# Mutating a minibinder against a DUF6894 family protein

Our target is a DUF6894 family protein from Mesorhizobium sp. ES1-1.

Target sequence: MARYYFDYFDSEDVPIPDTDGADLPSFHAAKNEAVKALSGLAGDIRLNGRHRVLQFTIRDDGGRELCLVSLQLEVQPL

Starting binder: SSPLTREEIEELFREGLEEFSGGDVSVVYIRLTEGRFTLVAELPIPVDGEEIIVTIEITFLDEDDEFDEDDARAMLAALLEVFPSFEEEEQ

In silico complex, binder last:
Amino acid sequence: MARYYFDYFDSEDVPIPDTDGADLPSFHAAKNEAVKALSGLAGDIRLNGRHRVLQFTIRDDGGRELCLVSLQLEVQPL
Amino acid sequence: SSPLTREEIEELFREGLEEFSGGDVSVVYIRLTEGRFTLVAELPIPVDGEEIIVTIEITFLDEDDEFDEDDARAMLAALLEVFPSFEEEEQ
């Protein structure tokens, strides 16, 4: 178990640093949680937008950035 | 342990995404370097004459990084959860 922090970025909103964190069994579990959270947020994004980037930066308890997970949505006309 | 070469990891992602999607997903590129994993895959989802392109990029920052099979399979499983959330129930 280790505590990980998931700082959130949305290209159309202000960044939201994670001050609470979450206790997870491993860094592997932290990567999975970030991708799952991004997929849930992507399903909730407005469909008529031109582009949007959602991102989590995973930090450990010492403040070290371990991983950056991004999901980009782009509307492409026919 | 299950050490994979970078090429083996790239092949695993390409095969997994293509098999899952039935060909609807296009893998643009996969780049694995020491301490960094980048996957760019596109899934076109038709919405009223438009398409939504989903891309995912993961960067793994660790100087002793050995990206093993367990990491690759977990990331692939997580990516596969993204694609159904866009297409499920749209038909």

Every structure and binding effect here is a prediction from computer-built interfaces, with nothing measured.

## L61I and E81L

We modify the binder through L61I and E81L, and its predicted affinity holds about steady. In a binder loop, L61 makes a backbone hydrogen bond to target L66; isoleucine bonds to target L68 instead and rests against it. On the binder's second helix, E81 has no lasting contact, while leucine reaches target S39. These contacts bring no clear benefit, so the starting design remains the current lead.

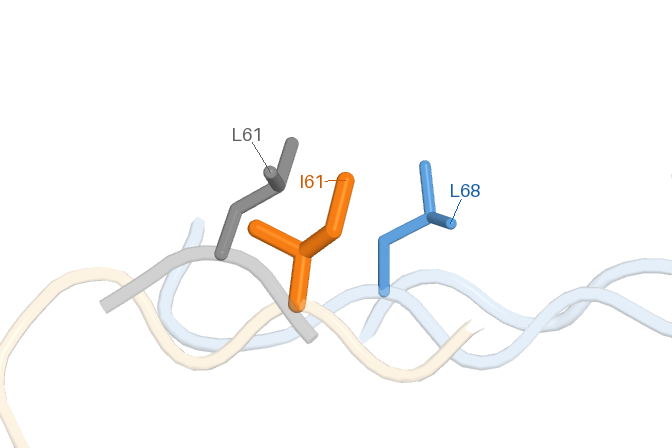
L61I near target L68, with the old binder overlaid on the new pose; old side chains are gray, new ones orange and target residues blue. Here and below, any dashes link polar atoms that lie close in one sampled model; the text goes by what most predictions agree on, which may be fewer bonds.

## E51L

The interaction made by the E51L variant gains predicted strength over the current lead. Position 51 sits on the binder's third strand, which pairs with a target strand. Both residues bond to the backbone of target Q76, but leucine also leans on target L78. That nonpolar contact plausibly explains the gain, and we carry E51L forward.

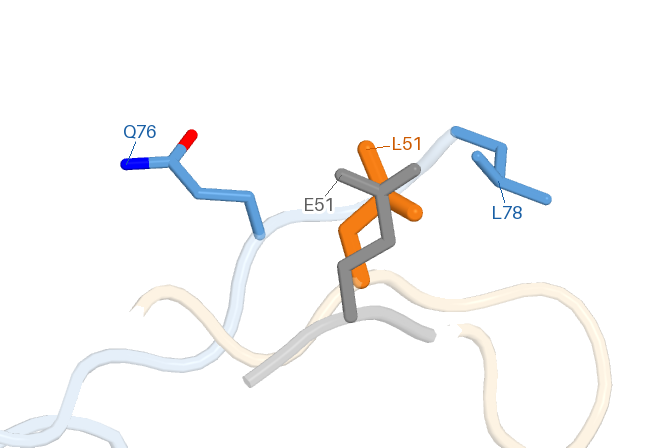
E51L beside target Q76 and L78.

## L51N, V54I and E57Q

The L51N, V54I and E57Q mutant should bind about as avidly as the current lead. All three mutations lie on the pairing strand. N51 loses the bond to target Q76 and only grazes target L78. I54 gives up valine's packing against target L71 and L73, and Q57 loses the backbone bond to target S70. The thinner contacts do not explain the even result, and we keep none of these mutations.

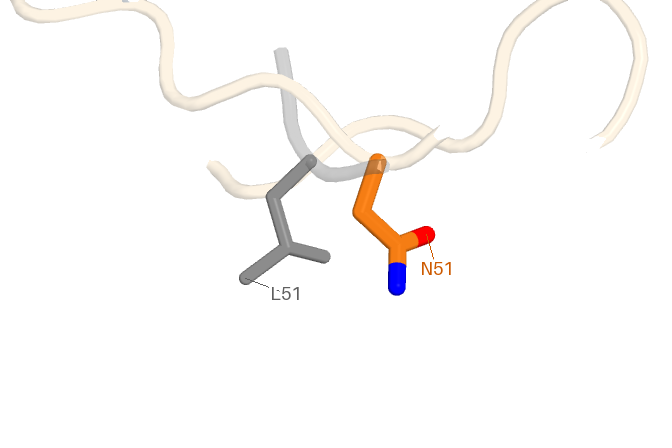
L51N, with the old binder overlaid on the new pose and no target residue near enough to draw.

## D62Y

If we introduce D62Y, the predicted verdict for binding is impairment. The loop aspartate only brushes target R64 and L66, and with tyrosine the model cannot place the binder reliably. Perhaps a bulky, uncharged ring suits the neighborhood of that arginine poorly, but we have no trustworthy contacts to check. D62 stays.

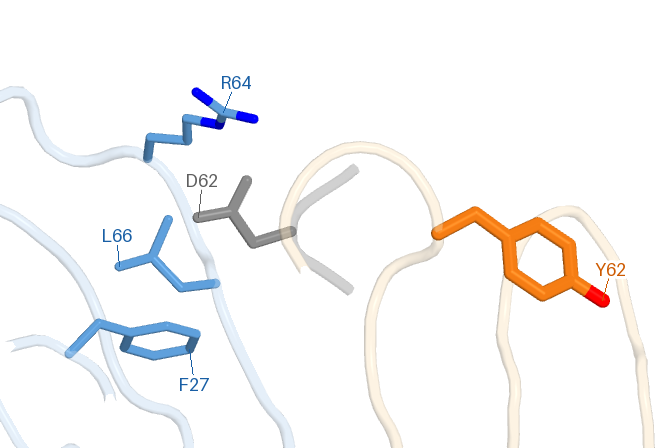
D62Y, with the variant overlaid on the earlier pose, near target F27, R64 and L66.

## D65E, V82Y and S85Q

Our model estimates that D65E, V82Y and S85Q leave binding essentially unchanged. In the binder's loop, E65 keeps aspartate's contact with target F27 and its salt bridge to target K31. On the second helix, Y82 retains valine's contact with target S39 and adds K36, while Q85, like serine, hardly reaches target G43. The longer side chains mostly repeat existing contacts, and the current lead stands.

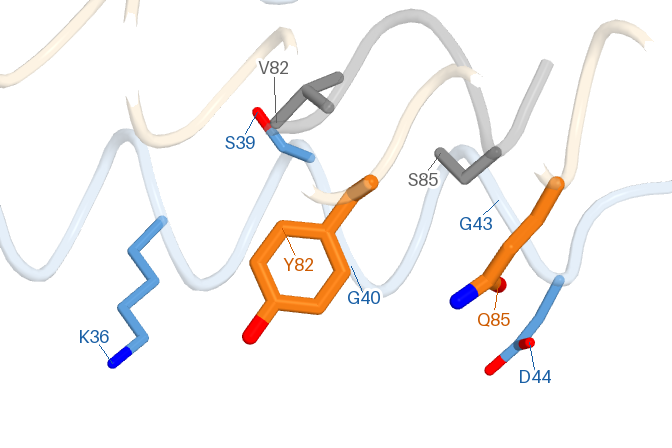
V82Y and S85Q near target K36, S39 and G43, with the old binder overlaid on the new pose.

## F60D and A78L

Relative to the current lead, F60D and A78L make the predicted interaction far stronger. At the end of the pairing strand, binder F60 lies against target K31 and C67. Aspartate touches target F27 and K31 and forms a salt bridge with the lysine. On the binder's helix, A78 scarcely reaches target V35, whereas leucine settles against V35, L38 and S39. Binder D65 also gains a hydrogen bond to target H28.

Matching a charge and filling a gap could both help, and we cannot divide the credit. Both mutations go forward.

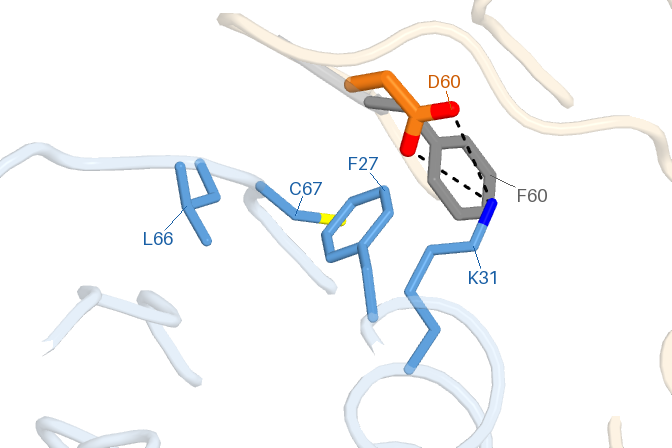
F60D among target F27, K31, L66 and C67.

## T59Q, D62E and A74E

Through T59Q, D62E and A74E we alter the binder again, and its predicted affinity rises. On the strand, Q59 preserves threonine's backbone bond to target L68. In the loop, E62 still touches target R64 and L66, but trades aspartate's salt bridge with R64 for a backbone bond to L66. On the helix, E74 gives up alanine's contact with target V35 and just skims N32.

Binder D64 also pairs with target K31, while binder D65 lets go of F27 and H28. We adopt all three mutations without knowing from this variant which helps.

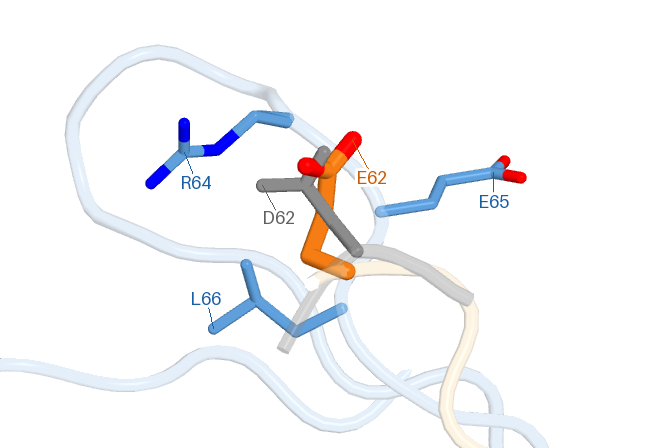
D62E beside target R64, E65 and L66.

## S26T, V28T and F67L

The variant with S26T, V28T and F67L loses predicted strength against the current lead. Positions 26 and 28, on the binder's first strand, have no persistent target contact before or after. Loop residue 67 touches target H28 as either phenylalanine or leucine. Elsewhere, binder I56 loses target L71, and binder E62 loses its backbone bond. The harm may be indirect, and we discard the set.

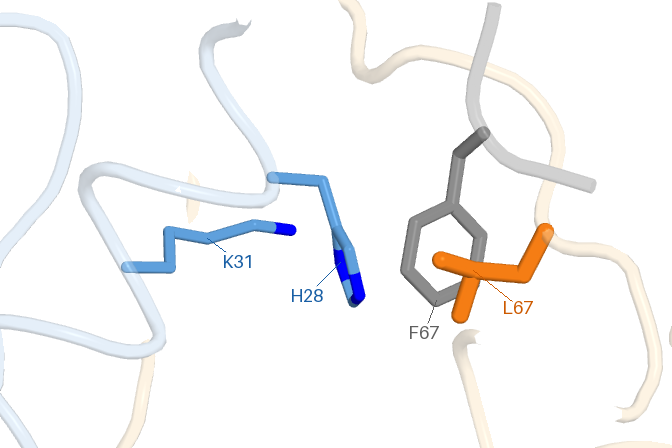
F67L near target H28 and K31.

## I53T, I56V and F86V

The I53T, I56V and F86V mutant should bind far less avidly than the current lead. On the strand, T53 keeps the backbone bond to target E74 but loses isoleucine's packing against Q76. V56 only grazes target L71, which I56 rests on. Helix position 86 has no stable target contact either way. All three side chains shrink, so poorer packing, at the interface or within the binder, is a reasonable guess. We keep none.

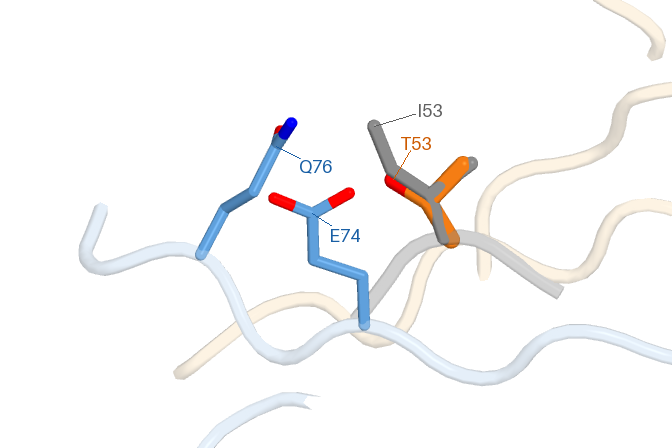
I53T beside target E74 and Q76.

## E62D

With E62D introduced, the predicted verdict is impairment. The shorter aspartate regains the salt bridge to target R64 but loses both the packing and the backbone bond with target L66. Binder D64 also parts from target F27 and K31. Since the charge is unchanged, glutamate's extra reach probably seats this loop better. We keep E62, and now have reason to think it contributed when first introduced.

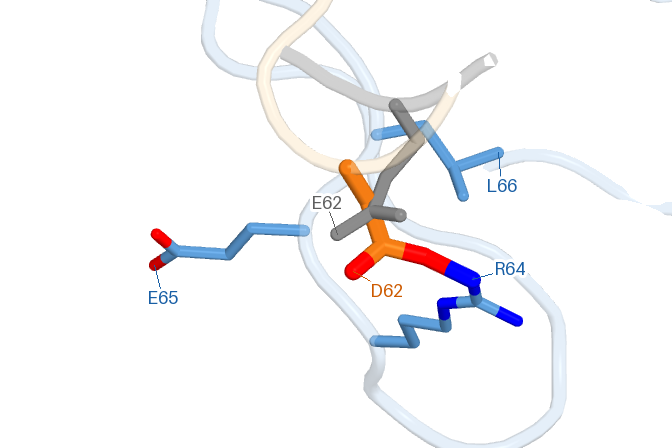
E62D beside target R64, E65 and L66.

## E50M, I58L and L61I

By our model's estimate, E50M, I58L and L61I do not appreciably change binding. At the start of the strand, M50 still touches target V75 but cannot make glutamate's salt bridge to target R50. L58 adds target K31 and C67 to isoleucine's contact with V69. In the loop, I61 keeps leucine's contacts and adds target C67. Extra packing may offset the lost charge pairing, and the current lead stays.

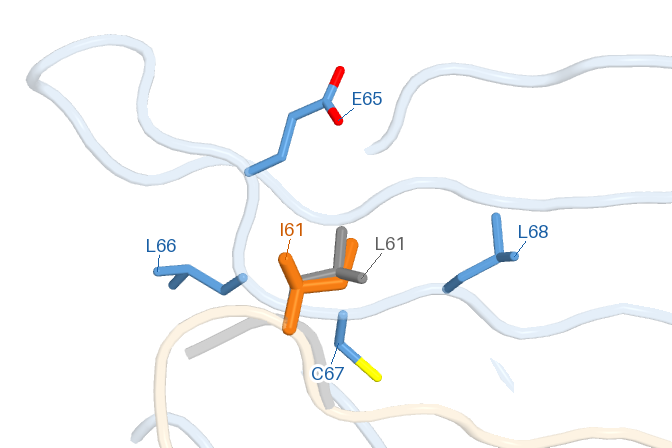
L61I along target E65, L66, C67 and L68.

## I52A, V82R and E89Q

Compared with the current lead, I52A, V82R and E89Q make the predicted interaction far weaker. Strand position 52 only brushes target E74 and V75, before and after. On the helix, R82 touches target S39 as valine does, and position 89 makes no lasting contact. Binder L51, however, loses target L78, and binder E62 loses its backbone bond.

The mutated residues' own contacts do not explain the drop. Alanine might leave a cavity, or arginine might be unwelcome near target K36. We reject all three.

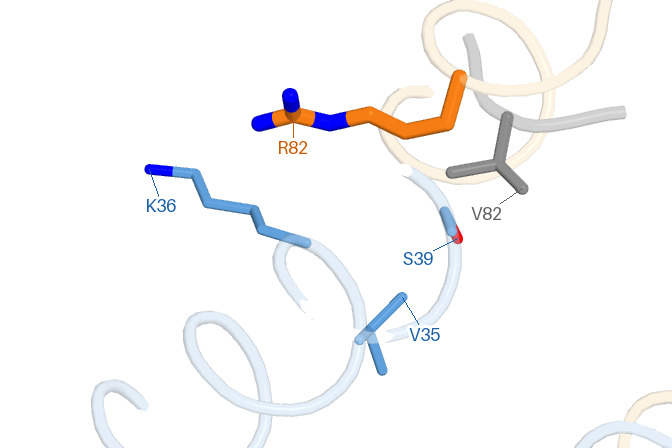
V82R near target V35, K36 and S39.

## L51I

We change the binder through L51I alone, and its predicted affinity falls. Isoleucine keeps the backbone bond to target Q76 and the contact with target L78, and even adds packing against Q76. Yet at the strand's far end, binder E62 loses its bond to target L66, and binder D64 leaves F27 and K31. Branching next to the backbone may shift how the strand lies, so leucine stays.

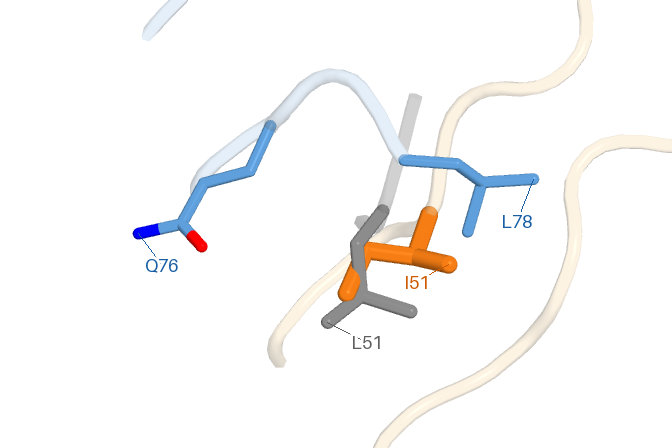
L51I beside target Q76 and L78.

## I56T, I58V and F67W

The interaction made by the I56T, I58V and F67W variant loses a great deal of predicted strength. In the current lead, binder I56, I58 and F67 touch target L71, V69 and H28, respectively. The variant yields no dependable pose to compare. A polar threonine facing target L71 is one suspect and the bulky tryptophan another, but neither is tested alone. We discard the set.

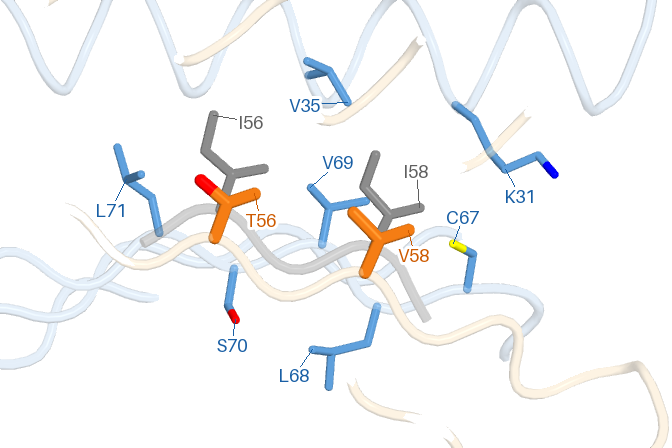
I58V and I56T near target K31, V35, V69 and L71.

## I53V, I58V and E74Q

The I53V, I58V and E74Q mutant should bind more avidly than the current lead. On the strand, V53 preserves the backbone bond to target E74 and the packing against Q76, and V58 still meets target V69. On the helix, binder E74 hardly reaches target N32, whereas glutamine hydrogen-bonds to its backbone and lies against N32 and V35.

The neutral amide can donate a hydrogen bond, making it an attractive explanation, though it is not isolated and the binder's loop contacts shift too. I58V is evidently tolerable in this company. All three go forward.

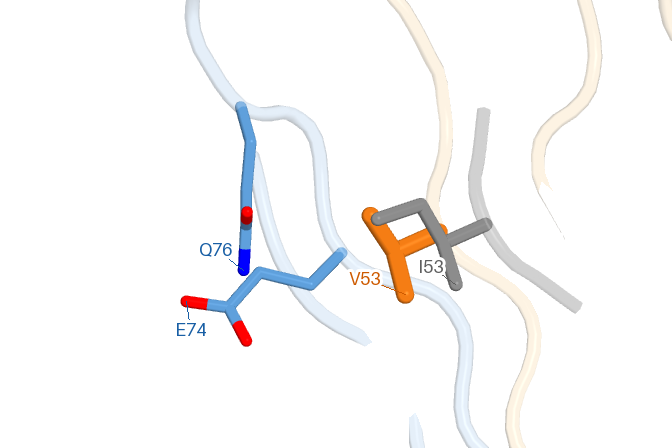
I53V beside target E74 and Q76.

## F67L and D71E

If we introduce F67L and D71E, the predicted verdict is severe impairment. Loop position 67 has no regular target contact with either side chain. On the helix, E71 keeps aspartate's hydrogen bond to target H28, adds packing there and forms a salt bridge with target K31. But binder Q74 loses its hold on target N32, and binder D65 no longer lies against H28. The longer acid may displace the helix, or F67 may support the binder's own fold. We keep neither mutation.

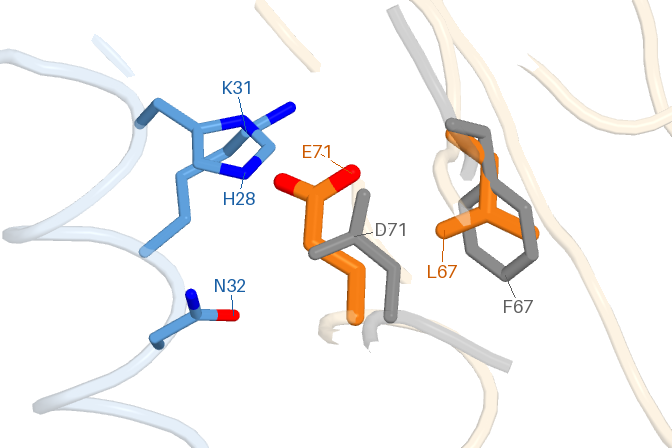
D71E and F67L near target H28, K31 and N32.

## What this target wants

Our best design is the variant that introduces I53V, I58V and E74Q. Relative to the start, it carries E51L, I53V, I58V, T59Q, F60D, D62E, A74Q and A78L. It is predicted to bind far better, with a confidently modelled interface.

Final binder: SSPLTREEIEELFREGLEEFSGGDVSVVYIRLTEGRFTLVAELPIPVDGELIVVTIEVQDLEEDDEFDEDDARQMLALLLEVFPSFEEEEQ

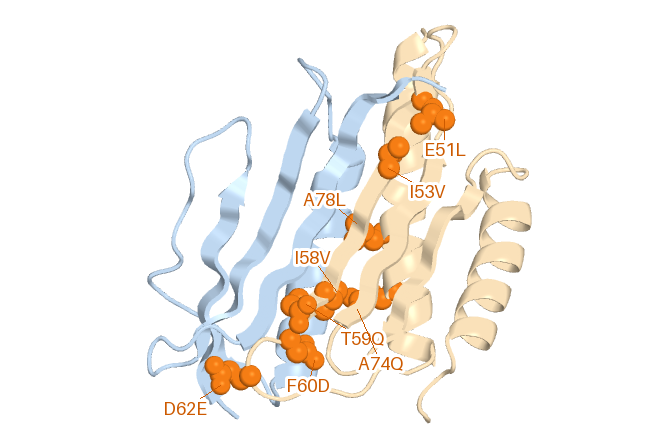
The final complex, with the target pale blue, the binder pale orange and side chains that differ from the start as orange spheres.

The predictions favor a binder strand that pairs with the target's, through backbone bonds from binder positions 51, 53, 55, 57, 59 and 61. They favor nonpolar side chains along it: leucine at 51 against target L78, isoleucine at 52 against L47 and L73, isoleucine at 56 against L71, and an aliphatic residue at 58 against V69.

Around the following loop, the favored side chains are acidic. Binder D60 and D65 meet target K31, and binder E62 meets target R64. On the second helix, the favored design has D71 bonding to target H28, Q74 bonding to target N32, and leucine at 78 filling the space by target L38 and S39. Binder F86 rests on target I45, L47 and L73.

The predictions argue against isoleucine at binder position 51 and against tyrosine or aspartate at 62. More tentatively, since these mutations come in groups, they discourage shrinking binder I52, I56 or F86, replacing F67, lengthening D71 or putting arginine at 82.